# Recognition of a DUF222 protein by a helical minibinder

The target was a DUF222 domain-containing protein from Mycobacteriaceae. Its binding site combined several helices with neighbouring loops and presented aromatic, aliphatic and charged side chains to a 72-residue minibinder with two helices.

Target sequence: MKSSSELVAVNLTEREREFIKQALQQWAGSASGTPFPFQVLGLSTWEEFGELTLRLQRAVENAEPLTNLDWARVLFLTEITWASGLVGAGLDFAIVTGFSDTEAISLLRGLQRRRKIGGHERAKLLFPNGGRTTTAEEIENIDRWGEEIRRAQLGRQYPPGL

Starting binder sequence: SIIIQIERKIEGIEILIGWKEEDLEEAEERLEESEDEEEKEDAREIIEGAKEIIEGLKNFLELFKRLKRRVQ

Modelled complex:
Amino acid sequence: MKSSSELVAVNLTEREREFIKQALQQWAGSASGTPFPFQVLGLSTWEEFGELTLRLQRAVENAEPLTNLDWARVLFLTEITWASGLVGAGLDFAIVTGFSDTEAISLLRGLQRRRKIGGHERAKLLFPNGGRTTTAEEIENIDRWGEEIRRAQLGRQYPPGL
Amino acid sequence: SIIIQIERKIEGIEILIGWKEEDLEEAEERLEESEDEEEKEDAREIIEGAKEIIEGLKNFLELFKRLKRRVQ
Repeated sequence: MKSSSELVAVNLTEREREFIKQALQQWAGSASGTPFPFQVLGLSTWEEFGELTLRLQRAVENAEPLTNLDWARVLFLTEITWASGLVGAGLDFAIVTGFSDTEAISLLRGLQRRRKIGGHERAKLLFPNGGRTTTAEEIENIDRWGEEIRRAQLGRQYPPGL
Repeated sequence: SIIIQIERKIEGIEILIGWKEEDLEEAEERLEESEDEEEKEDAREIIEGAKEIIEGLKNFLELFKRLKRRVQ
């Protein structure tokens, strides 16, 4: 019986690996400053999110096997990086990574259709409670974190024009 | 700005939802058109998974919108 801790190897092409690596690098330890409701990834703190992105980047770079859940996380984080169009410091994905939108779309659609990347864990990733709805506790956590972000921005003095 | 980056991610999630809705439509057509019970069973599994992912992405989209409102 397969378990959620079973390691799965995926034979990524060199272009797929480089694409995922470049996309994951944009999360830069999650301290890059774009808030993200990391709770949907099954995580409890922003620090855990930063640690996760670095771990996944290293694993993909080194061709290490990952759990199904971790593969789902890799795919989702890669999807968001490209789909948002802006990465660290407000730069476009194509400028930072060197992957045109045409090639990125082709790679993403291929990755999304690979049987070994995430499987049923993709749905569980988006609903950690196996779910239909976000719990009241998760909503409260997001509200509290959003308020912390708002307060930090109000207290920040930073160079104009960035 | 941080708000602009949040908005871009919201737009990105909408793109991902659209792609998965296309996948769902494709699988629904296969289920309707196929005469092979194994193909129909495969299509049903894809349909069920796609519906769960779409629902999850929509939930995630609402969480992102909520986060945006709290940051503003």

All structures and binding outcomes here were computational estimates, and none was measured. Each mutant carried one or more swaps made in the baseline, the best design up to that point, and was compared with it.

## L16P/F60D

In predicted binding, the L16P/F60D mutant fell far short of the baseline and was discarded. Binder Leu16 had rested against target Glu79 and Ala83, and binder Phe60 among target Phe36, Pro37, Val40 and Phe76. The mutant could not be placed reliably. Proline may have disrupted the first helix, or aspartate may have put charge into a nonpolar patch.

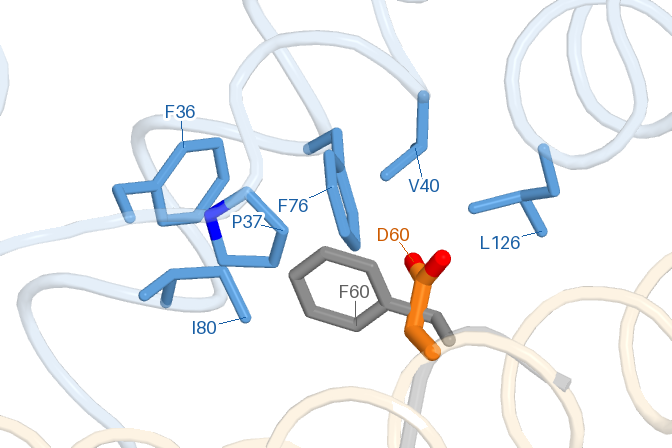
F60D laid onto the earlier pose near target Phe36, Pro37, Val40 and Phe76, with the old side chain gray, the new one orange and target residues blue. Here and below, any dashes link polar atoms that lie close in one sampled model; the text counts only contacts that most of the models share.

## W19M

Engineered into the baseline, W19M tightened predicted binding and was carried forward. The binder's tryptophan had touched target Trp82, Ile105, Leu108, Arg109 and Gln112; methionine kept only Trp82 and Arg109. Contacts shifted along the first helix, where binder Leu16 reached target Trp82 while binder Gln5 and Arg8 lost hydrogen bonds. The flexible side chain perhaps let the helix settle better, although the contacts alone did not explain the gain.

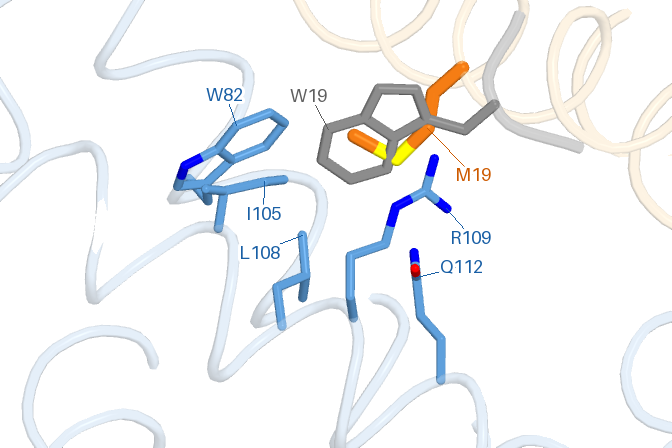
W19M beside target Trp82, Ile105, Leu108, Arg109 and Gln112.

## E45T/I53D

Introducing E45T/I53D brought a steep decline in computed binding, and the baseline stood. Binder Glu45 had only grazed target His120, while binder Ile53 lay against target Ala123. No dependable arrangement emerged afterwards. The cost of stripping water from an aspartate was a plausible cause, but neither swap was tested alone.

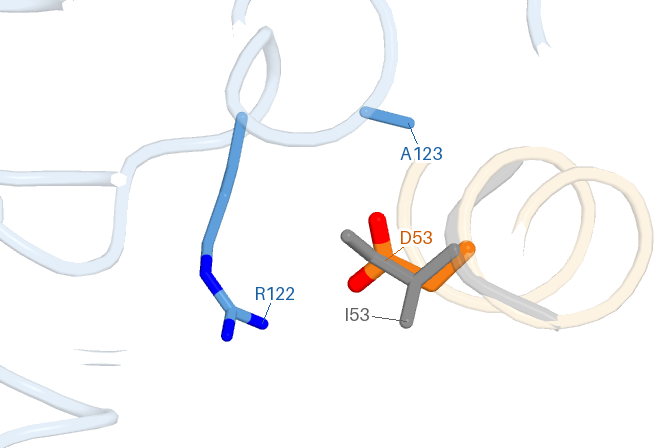
I53D laid onto the earlier pose beside target Arg122 and Ala123.

## I53M/N59K

The verdict on I53M/N59K was improved predicted binding, and it became the baseline. Where binder Ile53 had met only target Ala123, methionine also reached Arg122, Leu126 and Phe127. Binder Lys59 stayed against target Arg132 but gave up the asparagine's hydrogen bond to the backbone of target Gly131. Methionine's longer nonpolar reach probably helped, though the gain belonged to the pair.

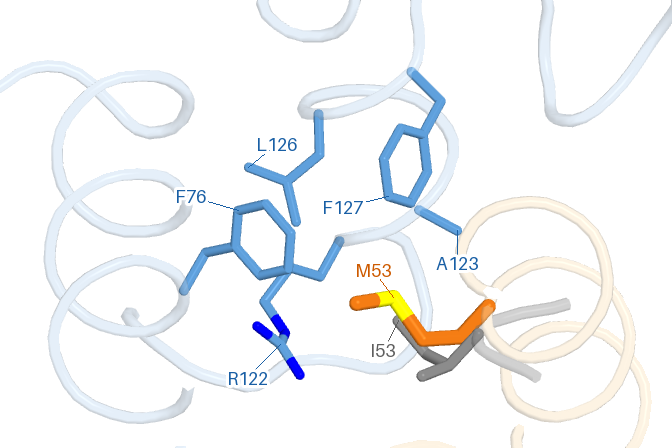
I53M among target Arg122, Ala123, Leu126 and Phe127.

## I6L

The I6L mutant's modelled binding paralleled that of the baseline, which was retained. Either side chain lay against target Pro35, and binder Phe60 added a contact with target Ile80. The proline ring seemed indifferent to where its aliphatic partner branched.

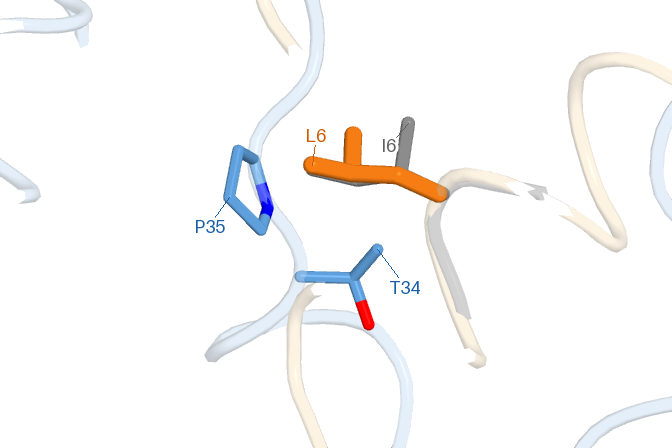
I6L beside target Thr34 and Pro35.

## F60V/F64D

Built into the baseline, F60V/F64D greatly loosened predicted binding and was dropped. Both binder phenylalanines had covered target Phe36 and Pro37, with Phe60 extending to target Val40 and Phe76. The mutant yielded no trustworthy complex. Shrinking one side chain and charging the other probably left this hydrophobic surface poorly matched.

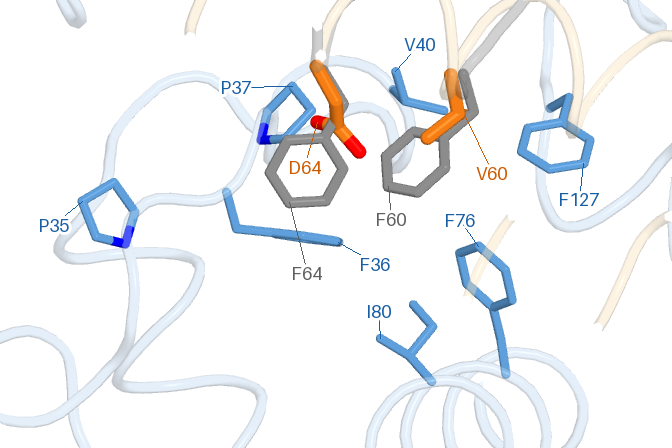
F60V/F64D laid onto the earlier pose near target Phe36, Pro37, Val40 and Phe76.

## E55S/K59W

Introducing E55S/K59W produced no real shift in expected binding, so the baseline remained. Binder Ser55 exchanged glutamate's contact with target Gly131 for a hydrogen bond to the Gly130 backbone. Binder Trp59 spread beyond target Arg132 to Val40, Phe127 and Gly131, and hydrogen-bonded to Thr134 and the Arg132 backbone. Binder Met53, however, lost target Leu126, which may have offset these additions.

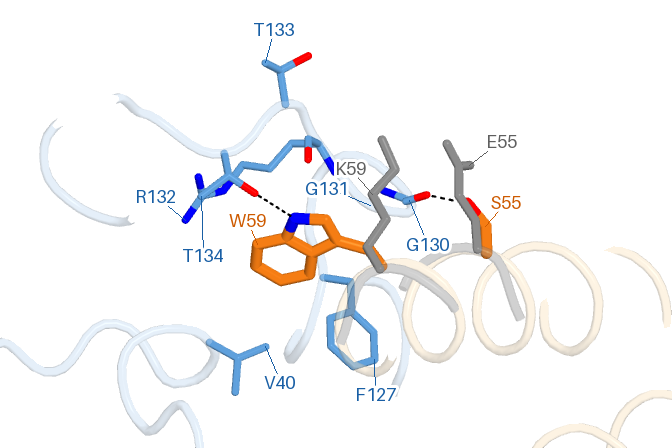
E55S/K59W near target Val40, Phe127, Gly130, Arg132 and Thr134.

## K9L/G12A

For K9L/G12A, the computed verdict was an improved binder, and both swaps were kept. Binder Lys9 had touched target Trp27, Thr34 and Ile80; leucine met Thr34, Phe36 and Leu86. Binder Ala12 settled against target Ala83 and Ser84, which glycine had scarcely reached. Removing charge from nonpolar surroundings, filling a small gap and steadying the helix could each have contributed.

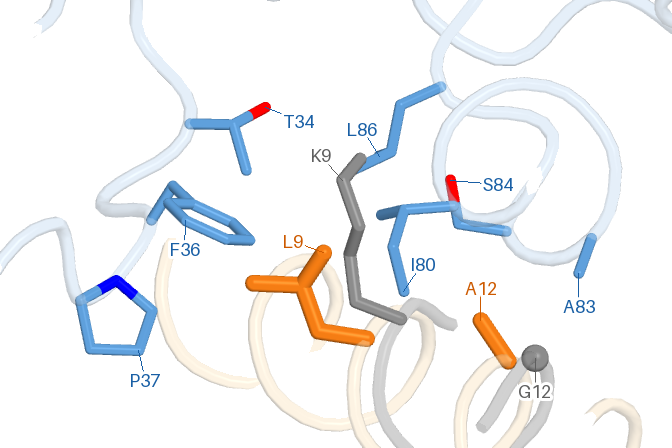
K9L/G12A against target Thr34, Phe36, Ala83, Ser84 and Leu86.

## L16Y

The L16Y mutant severely underperformed the baseline in predicted binding and was set aside. Tyrosine preserved leucine's contacts with target Phe76 and Glu79 and added hydrogen bonds to target Glu79 and Arg122. Yet binder Gln5 and Arg8 lost target Leu86, and Arg8 also left target Ser84. The larger ring may have displaced the helix, or its hydrogen bonds may not have repaid the burial of polar groups.

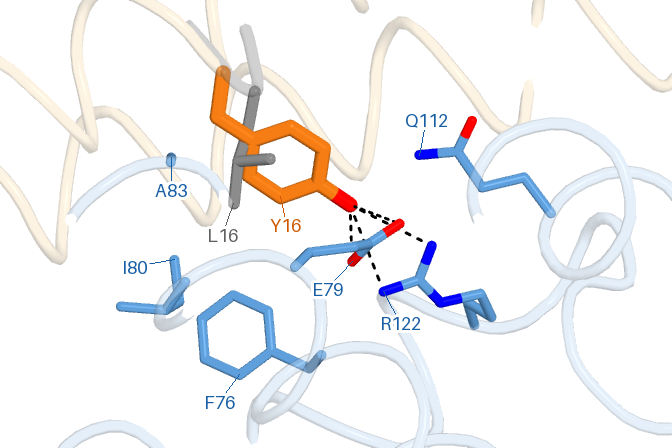
L16Y beside target Phe76, Glu79 and Arg122.

## E55N/L57V

Placed in the baseline, E55N/L57V sharply weakened modelled binding and was not kept. Binder Glu55 had formed a salt bridge with target Arg132, whereas asparagine merely brushed target Gly130 and Gly131. Binder Val57 still met target Phe127, as leucine had, but the bridge between binder Glu52 and target Lys124 disappeared. Lost charge pairing and poorer helix formers were possible causes, although Glu55 had been replaced without net cost in E55S/K59W, on an earlier baseline.

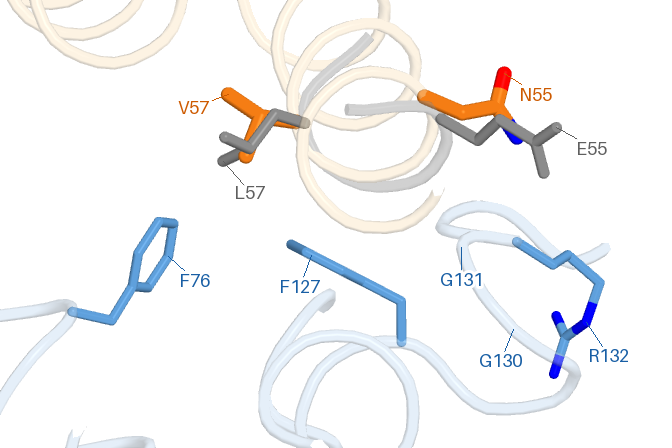
E55N/L57V near target Phe127, Gly130, Gly131 and Arg132.

## F64L

Introducing F64L gave no appreciable change in predicted binding, and the baseline held. Binder Phe64 had spanned target Phe36, Pro37 and Val40, while leucine touched only Pro37. Binder Phe60 took up target Phe36 and binder Leu57 reached target Phe76, suggesting that neighbours compensated for a smaller residue that remained hydrophobic.

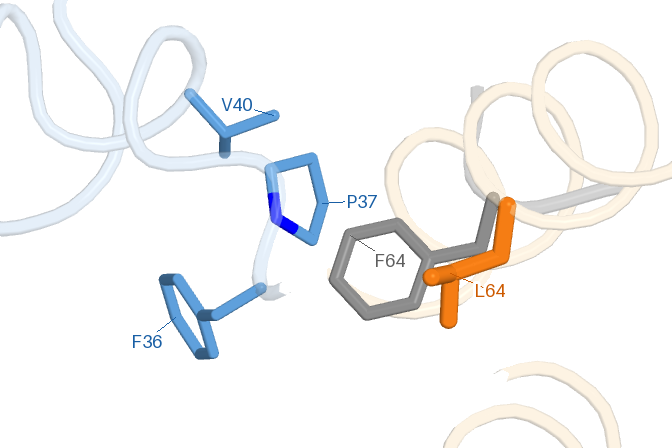
F64L beside target Phe36, Pro37 and Val40.

## R8G

The verdict on R8G was equivalent predicted binding, and the swap was not adopted. Binder Arg8 had lain along target Ser84 and Leu86; glycine hardly reached Ser84. Binder Ala12 gained target Ile80. The arginine's contacts apparently contributed little on balance.

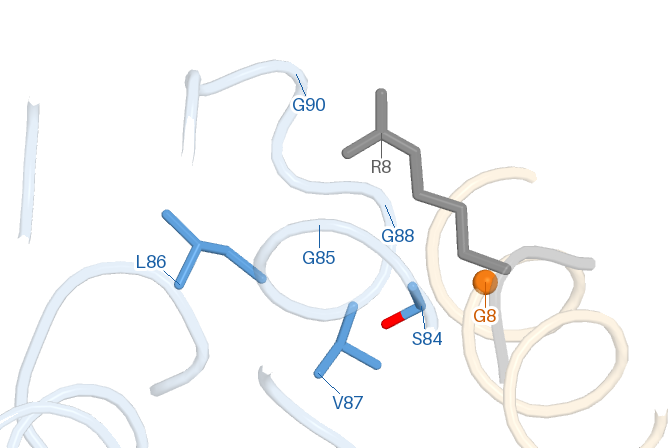
R8G beside target Ser84 and Leu86.

## E45Q/L63M

The E45Q/L63M mutant trailed the baseline in computed binding and was rejected. Binder Gln45 retained glutamate's contact with target His120. Binder Met63 kept leucine's partners, target Thr134 and Ile142, but traded Glu138 for Val40. Across the interface, binder Leu9 lost target Phe36 and binder Leu16 lost target Phe76, so gains along the second helix may have come at the first helix's expense.

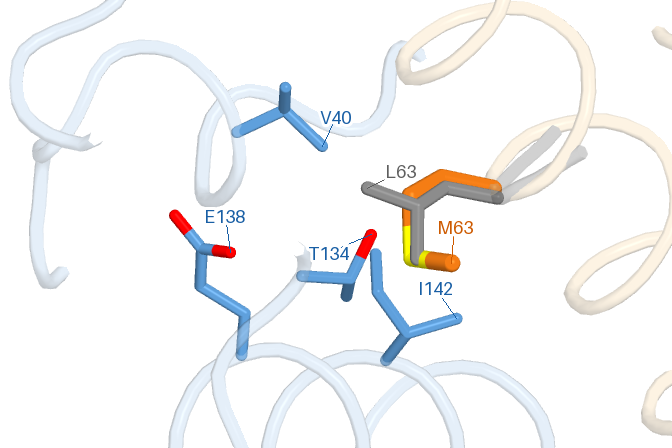
L63M among target Val40, Thr134, Glu138 and Ile142.

## L16R/Q72W

Engineered into the baseline, L16R/Q72W drastically loosened expected binding and was discarded. Binder Leu16 had contacted target Phe76 and Glu79, and the backbone of binder Gln72 had hydrogen-bonded to target Arg150. The mutant's position on the target was left uncertain. Arginine, like tyrosine, may have been too large and polar for position 16, though the terminal tryptophan could have shared the blame.

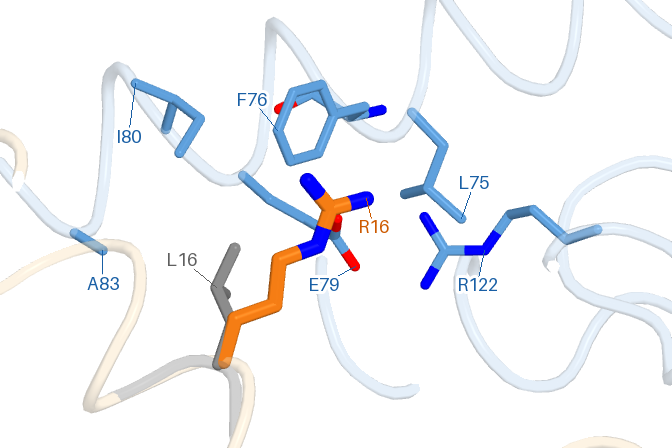
L16R laid onto the earlier pose near target Phe76, Glu79 and Arg122.

## I2V/I15V

Introducing I2V/I15V left predicted binding essentially unmoved, and the baseline stayed. Binder Val2 kept target Gln153 but lost Pro35, while binder Val15 met target Ala83 just as isoleucine had. Neither position appeared to need the extra carbon.

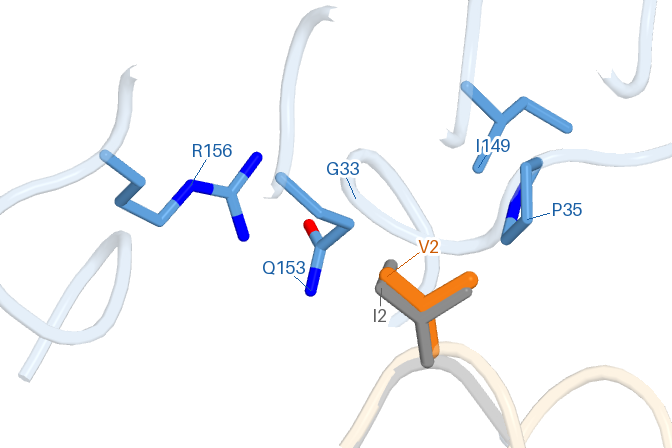
I2V near target Pro35 and Gln153.

## E45R/G56S

For E45R/G56S, the modelled verdict was an equivalent binder, and neither swap was retained. Binder position 45 touched target His120 with either charge. Binder Ser56 rested on target Phe127, which glycine had only skimmed. A salt bridge appeared between binder Glu22 and target Arg109, perhaps balanced by hydrophobic contacts lost at binder Ile13 and Met53.

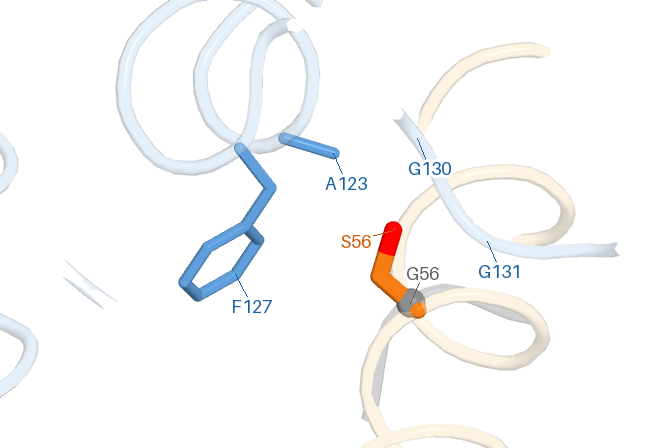
G56S beside target Ala123, Phe127 and Gly131.

## I15K/L63F

The I15K/L63F mutant underperformed the baseline in predicted binding and was dropped. Binder Lys15 kept target Ala83, hydrogen-bonded to its backbone and reached target Trp82. Binder Phe63 retained target Ile142 but left Thr134 and Glu138 for Pro37 and Trp145. As in E45Q/L63M, the first helix lost contacts with target Phe36 and Phe76, suggesting that a longer residue at position 63 altered how the binder sat.

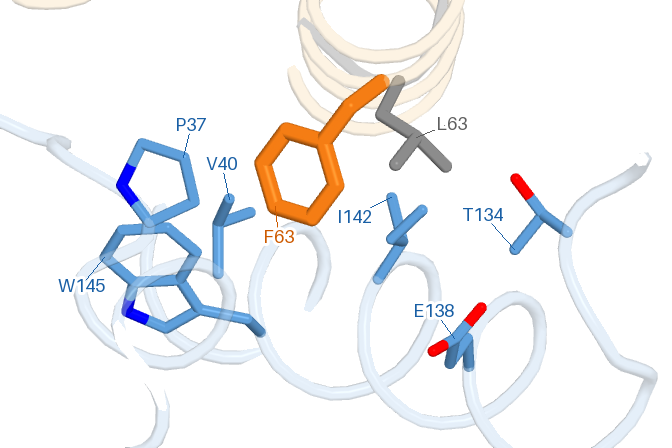
L63F among target Pro37, Thr134, Glu138, Ile142 and Trp145.

## The resulting design and the target's preferences

The best design carried K9L/G12A/W19M/I53M/N59K. Its predicted binding far exceeded that of the starting binder, and its interface was modelled with confidence.

Final binder sequence: SIIIQIERLIEAIEILIGMKEEDLEEAEERLEESEDEEEKEDAREIIEGAKEMIEGLKKFLELFKRLKRRVQ

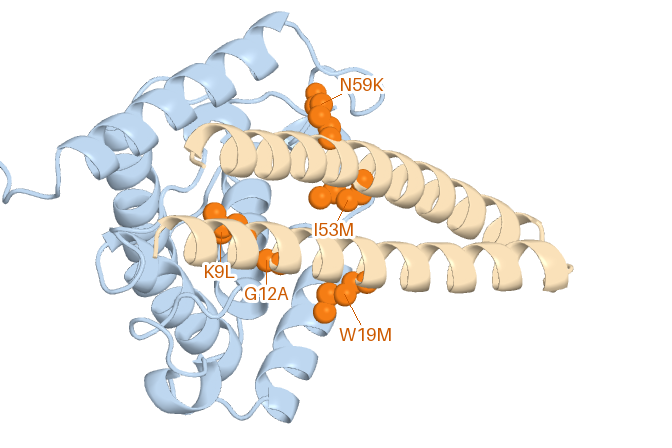
The whole final complex, with the target pale blue, the binder pale orange and side chains changed from the start as orange spheres.

The predictions favored a hydrophobic face shared by both helices. On the first, this meant leucine at binder position 9 against target Phe36 and Leu86, alanine at 12 against Ala83 and Ser84, leucine at 16 beside Phe76, and methionine rather than tryptophan at 19 beside Trp82. On the second, it meant methionine at binder position 53, leucine at 57 and phenylalanine at 60 around target Phe127, leucine at 63 against Ile142, and phenylalanine or leucine at 64 over Pro37. Many of these preferences rested on paired swaps.

Salt bridges bordered that face, joining binder Asp23, Glu52 and Glu55 to target Arg109, Lys124 and Arg132, binder Lys59 to target Glu138, and binder Arg66 and Arg70 to target Asp143. Binder positions 2, 6, 8, 15, 45 and 56 each tolerated a swap.

The predictions disfavored mutants with aspartate at binder position 53, 60 or 64, with proline or a large polar residue at 16, with a longer side chain at 63, or with 55 and 57 shortened together. Overall, they favored well-fitted nonpolar side chains over added bulk or extra hydrogen bonds.